Designing a minibinder against a DUF1801 domain-containing protein

The target is a DUF1801 domain-containing protein from Myroides pelagicus.

Target sequence: MSELDNYYLKKEEPLRGCLLSLRKLILKQDKQVWETTKWGGPCFMYRNRMFCFLAIDKKSKNPYLLLVEGNRLTNPLLETGNRTRMKSYPVALEEDIAVVIVEEIIQEALALYWNGIVSTK

Starting minibinder: MTALEKIGSRFPKEAWEALLNSPSFQRTMRRADPAERKRDAIIYIKAEARKHGVHLSPEELEAVP

Folding the sequences together gives this model.
């Protein structure tokens, strides 16, 4: 069992199920998306570039997606906080995952790489 | 006045218009399933309310078409 699998399986419900669902949604958007560990948490790569992190907010205990090129994205649900480049999408554990919204956010982010706005190998 | 017009009057004009004109919100409002459309439209409206310190009651949210 990988270090990444163990990261997810250590979490208690409902957090574990929510994180696993978000993981699946991200990985399914393109066959060149893959997952690694960075800074102790899941990092999603497109080819050789980081594009999205999956993290847990220390205060609310809710998960969030962190989009690396967030300042190039337009979805109004993305939040800047104190960041200059990256933006977040918060996920409320008490609610069902808004699958269409998550997929649209990930697709917009990946389009930056598909279209060469962000260089990849 | 429609429910969306009543809700929108609680926001800065430019912010509300930007939300309504956003491609993602427009795609949401064009979905065929009314329940899915309303559920996701409420997500956008709540997020906008949070940005601007606008409080929306459960009754106001239920009125979203």
């Amino acid at each position: 069992m990988s270090e990444l699998d163990n990261y997810y399986l250590k979490k208690e419900e409902p957090l574990r199920g929510c994180l696993l669902s978000l993981r699946k949604l991200i990985l399914k958007q393109d066959k060149q998306v893959w997952e690694t560990t960075k800074w102790g948490g899941p990092c999603f790569m497109y080819r050789n570039r980081m594009f999205c992190f999956l993290a847990i907010d220390k205060k609310s205990k809710n998960p969030y997606l962190l989009l690396v090129e967030g300042n190039r994205l337009t979805n109004p649900l993305l939040e800047t906080g104190n960041r200059t480049r990256m933006k977040s999408y918060p996920v409320a554990l008490e609610e069902d995952i808004a699958v269409v919204i998550v997929e649209e956010i990930i697709q917009e982010a990946l389009a930056l790489y598909w279209n060469g706005i962000v260089s990849t190998k | 006045m429609t429910a969306l017009e009543k809700i929108g009057s609680r926001f800065p004009k430019e912010a509300w218009e930007a939300l309504l004109n956003s491609p993602s919100f427009q795609r949401t409002m064009r979905r065929a399933d009314p329940a899915e459309r309303k559920r996701d439209a409420i997500i956008y409206i709540k997020a906008e309310a949070r940005k601007h310190g606008v409080h929306l009651s459960p009754e106001e949210l239920e009125a979203v078409p």

All structures and binding effects here are model predictions, not experimental findings.

The first step is L19R, and the thing to know is that it weakens the predicted interaction. Binder L19, in helix 2, rests against target P76, while the arginine variant has no reliable pose. A charged side chain probably makes a poor partner for the nonpolar proline ring.

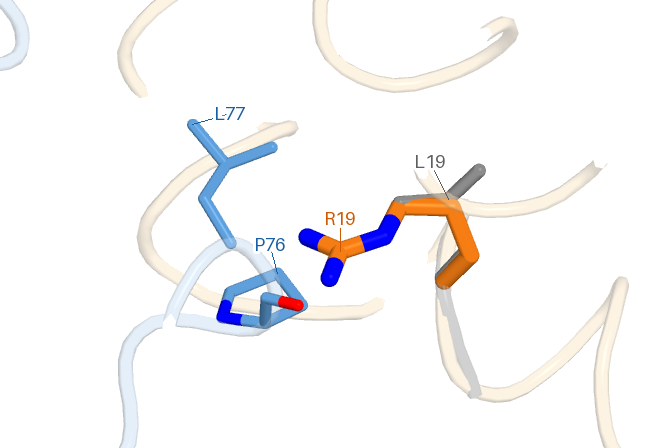
L19R overlaid on the earlier pose near target P76 and L77, with the old side chain gray, the new one orange and target residues blue. These views use one predicted model apiece and draw its polar contacts as dashes; the description keeps to bonds found in a majority of the models.

The R31F+Y44I variant should bind far less tightly than the best design so far, still the starting sequence. Binder R31, in helix 3, touches target V100, and binder Y44, in helix 4, covers target P76, L77 and I101. The variant cannot be placed with confidence. Isoleucine may be too small to span that patch, though either substitution could be responsible.

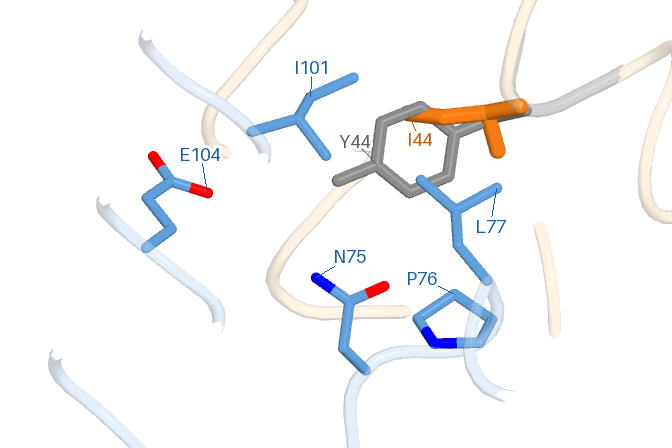
Y44I overlaid on the earlier pose near target P76, L77 and I101.

R31V+Y44H yields a binder predicted to grip far less firmly, again without a dependable pose. Histidine keeps a ring at binder position 44, but a smaller, more polar one, and valine lacks arginine's reach and charge. Their effects cannot be separated.

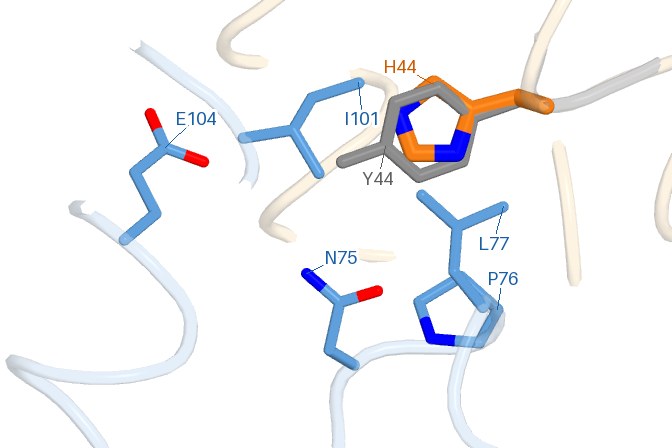
Y44H overlaid on the earlier pose near target P76, L77 and I101.

Next comes D40Y+E48F, both in helix 4, and binding rises, per the model. Binder D40 touches target I101, whereas the tyrosine lies against target A98, V100 and I101 and hydrogen-bonds to the V100 backbone. A ring plausibly suits this greasy surface better than a carboxylate. Binder position 48 makes no steady contact before or after, but may still contribute. Both substitutions carry forward.

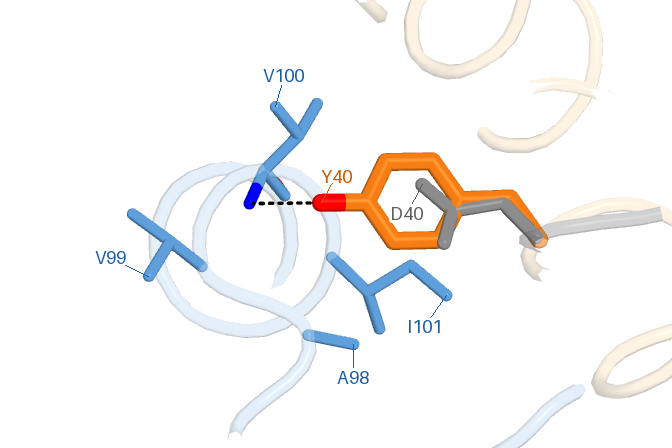
D40Y beside target A98, V100 and I101.

Introduce A41L and what you get is an improvement in predicted binding. Neither side chain at this helix 4 position steadily touches the target, although binder R27 gains a salt bridge to target E108. Leucine may firm up the binder's own packing, but the contacts do not establish that. It stays.

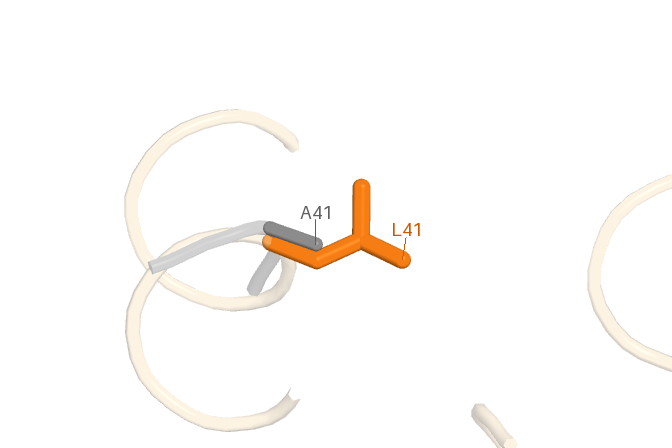
A41L, with no target residue close enough to draw.

The thing to know about E14R+A15E+D33S is that it strengthens the modelled interaction. These binder positions, two in helix 2 and one in a loop, have no lasting target contact in either form. The pose shifts: binder L19 reaches target L77, binder S24 hydrogen-bonds to target N75, and binder I43 meets target A98. Meanwhile binder R31 leaves target V100 and E103, and binder R39 loses its bond to the backbone of target D96. The benefit looks indirect, and all three substitutions join the best design so far.

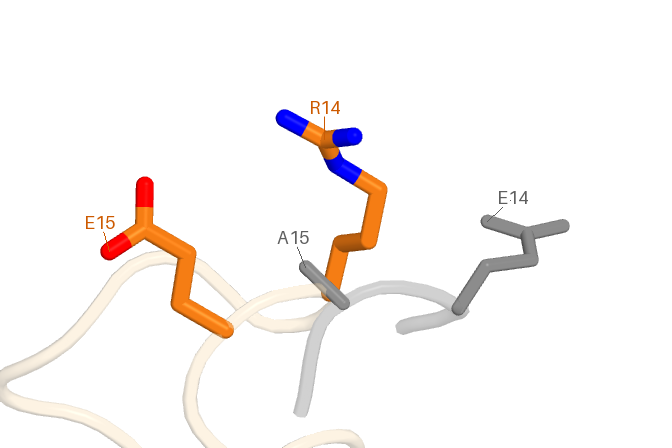
E14R and A15E, with no target residue close enough to draw.

The S24H+T28Y+R31K variant, altered along helix 3, should bind much less tightly than that design. As the pose moves, histidine trades serine's hydrogen bond to target N75 for one to E108. Tyrosine only grazes target V100, where threonine sat snugly, and lysine fails to keep arginine's salt bridge to target E104. This face may have little room for added bulk.

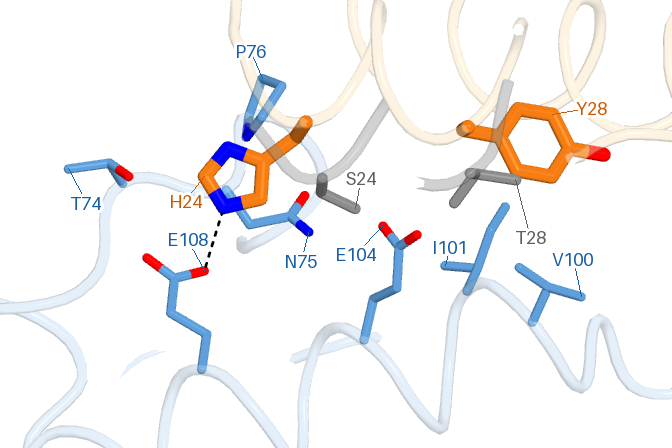
S24H and T28Y near target N75, P76, V100, E104 and E108.

Y44K+F48K yields a binder expected to grip much less firmly. In the best design so far, both binder rings press on target L77, and Y44 also touches target I101. With lysines, no trustworthy pose emerges, probably because charges replace the cover over a hydrophobic patch.

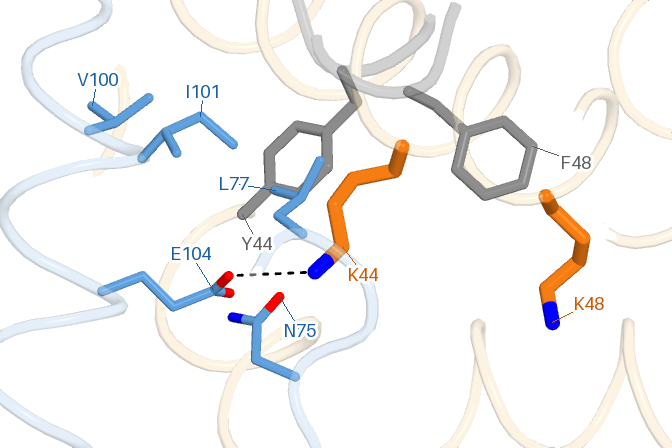
Y44K and F48K near target L77, V100 and I101.

With S24G+K51R, binding drops, per the model, and the pose shifts. Glycine has no hydroxyl to bond with target N75. Binder K51, in helix 4, hydrogen-bonds to the backbone of target P76 and L78 while lying along L77 and E79. Arginine holds on to P76 alone, suggesting that positive charge is not the whole requirement, though the glycine may share the blame.

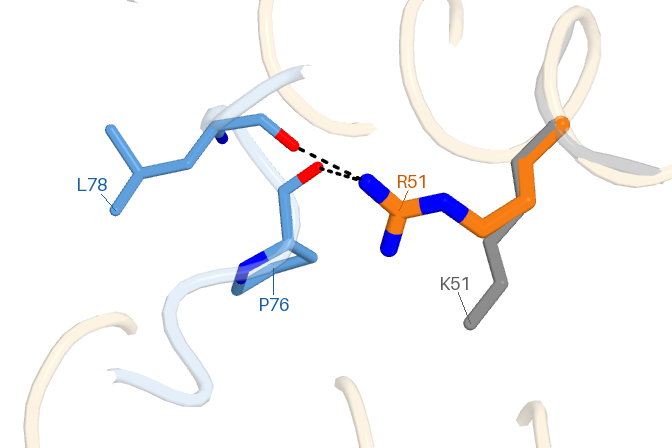
K51R beside target P76 and L78, with the old binder overlaid on the new pose.

Introduce T28L+K51Y and what you get is a steep decline in predicted binding. The leucine keeps threonine's contact with target V100 and adds I101, but the tyrosine finds no steady partner. In the shifted pose, binder S24 also loses its bond to target N75. Extra hydrophobic contact apparently cannot offset the lost hydrogen bonds.

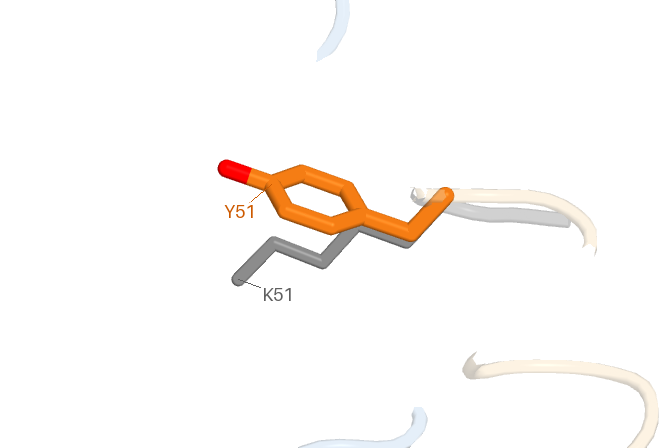
K51Y, with the old binder overlaid on the new pose and no target residue close enough to draw.

The thing to know about K46E+K51M is that it greatly weakens the computed interaction. Binder K46, in helix 4, forms a salt bridge with target E95, and glutamate loses it, as expected of like charges. Methionine has no amine to bond with the backbone of target P76 and L78, and instead sits against target D96, I97 and V100. Either loss could matter.

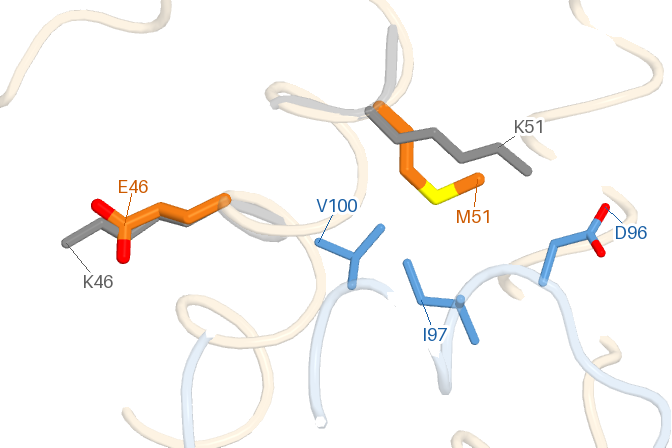
K46E and K51M with target D96, I97 and V100, the old binder overlaid on the new pose.

The A18K+I43P variant should bind far less tightly. Binder A18, in helix 2, only brushes target P76, and lysine makes no steady contact. Binder I43 nestles against target A98, V100 and I101, of which proline keeps just I101. Proline also lacks a backbone amide hydrogen and may distort helix 4.

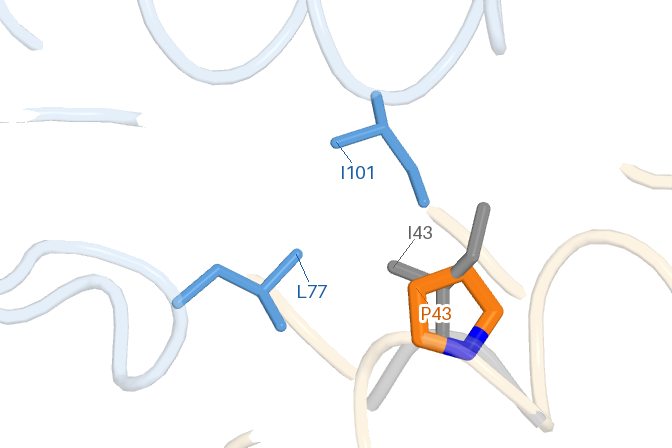
I43P near target L77 and I101, with the old binder overlaid on the new pose.

Y44I+A47M+R50Q yields a binder with a much weaker predicted grip and a different pose. Binder position 44 moves from target L77 and I101 to P76, and position 47 from target L77 to E104. Glutamine gives up arginine's contact with target A92 and its salt bridge to E95. Methionine may be too large for the space alanine fills, but these changes are not tested apart.

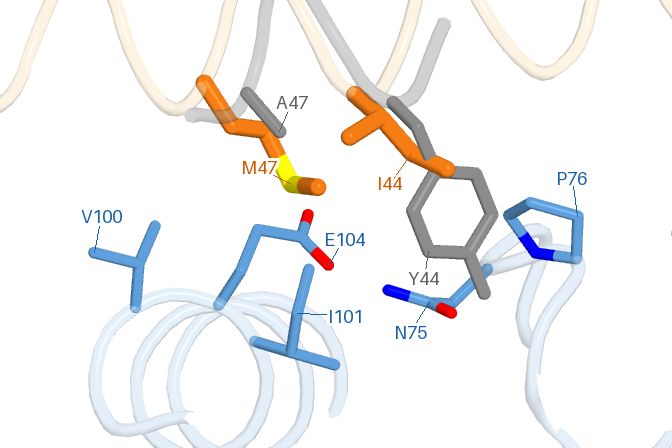
Y44I and A47M near target P76, I101 and E104, with the old binder overlaid on the new pose.

On trying L19T+Y40I, modelled binding drops and the pose shifts. Threonine touches target P76 but loses L77, which leucine reaches. Isoleucine meets target I101 in place of tyrosine's partner, V100. Both replacements are shorter and may cover the nonpolar surface less well.

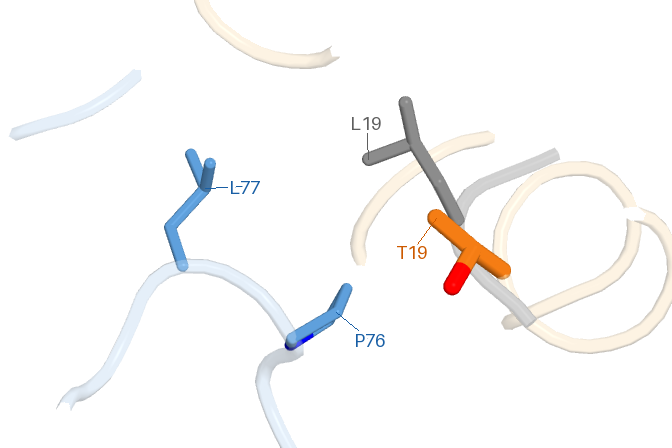
L19T beside target P76 and L77.

Introduce L19F+P23G+R31Y and what you get is a large decline in predicted binding, with a displaced pose. Phenylalanine also keeps target P76 but loses L77, so shape may matter as much as size. Glycine drops proline's faint contact with target E108 and could loosen helix 3. Tyrosine cannot replace arginine's salt bridge to target E104.

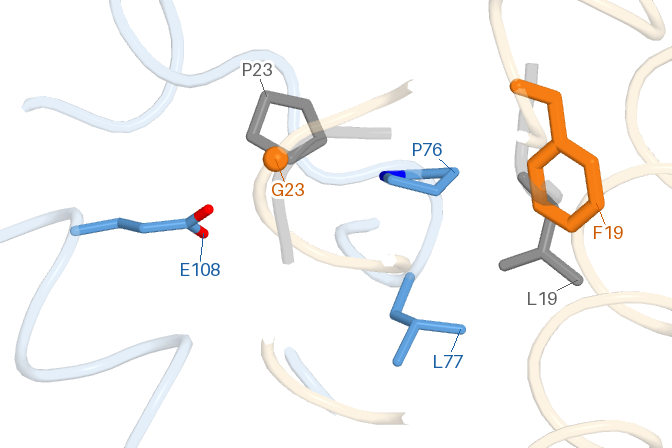
L19F and P23G near target P76, L77 and E108.

The thing to know about S24R is that it sharply weakens the predicted interaction. Arginine lies against target E104 and E108 without forming a salt bridge, and serine's hydrogen bond to target N75 disappears. Binder R27 also loses its salt bridge to E108. Despite the nearby acids, this position seems to need a small polar side chain.

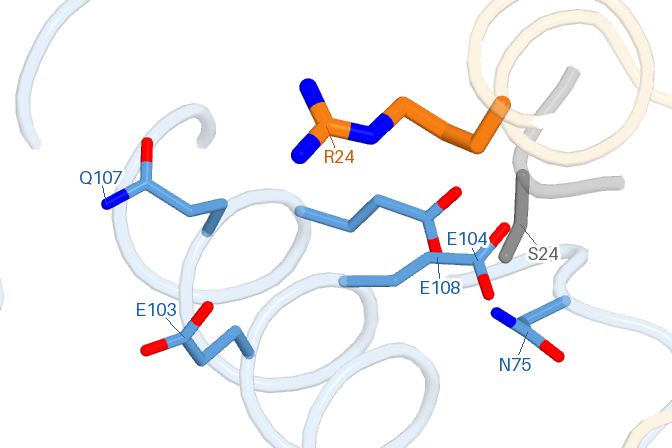
S24R near target N75, E104 and E108.

The best design overall carries E14R+A15E+D33S+D40Y+A41L+E48F. It is predicted to bind far better than the start, with a confidently modelled interface.

Final sequence: MTALEKIGSRFPKREWEALLNSPSFQRTMRRASPAERKRYLIIYIKAFARKHGVHLSPEELEAVP

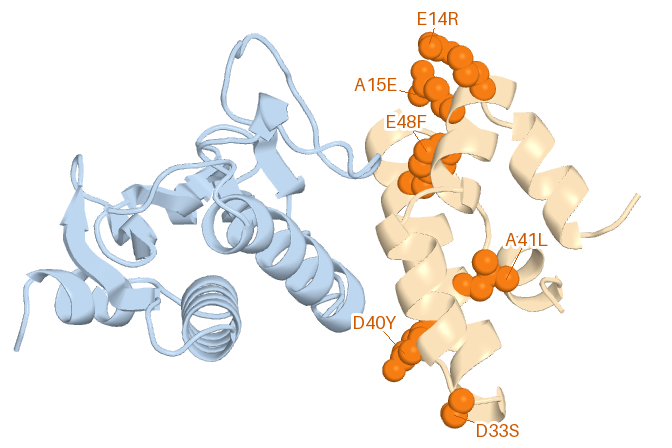
The final complex, with the target pale blue, the binder pale orange and side chains that differ from the start as orange spheres.

For this target, the predictions favor nonpolar cover over P76, L77, A98, V100 and I101. The binder supplies it with leucine at 19, isoleucine at 43, aromatic rings at 40, 44 and 48, and the compact T28 and A47. Around that patch, they favor binder S24 bonding to target N75 and binder K51 bonding to the backbone of target P76 and L78. Positive side chains meet the acidic rim: binder R27 pairs with target E104 and E108, binder R31 with E104, and binder K46 and R50 with E95. Positions away from the interface also appear to help.

The predictions argue against charge over the hydrophobic patch, bulk at binder position 24, proline within helix 4, and replacing binder L19, R31, Y44 or K51. Only the substitutions at 19, 24 and 41 include a test made alone, so the other preferences are less certain.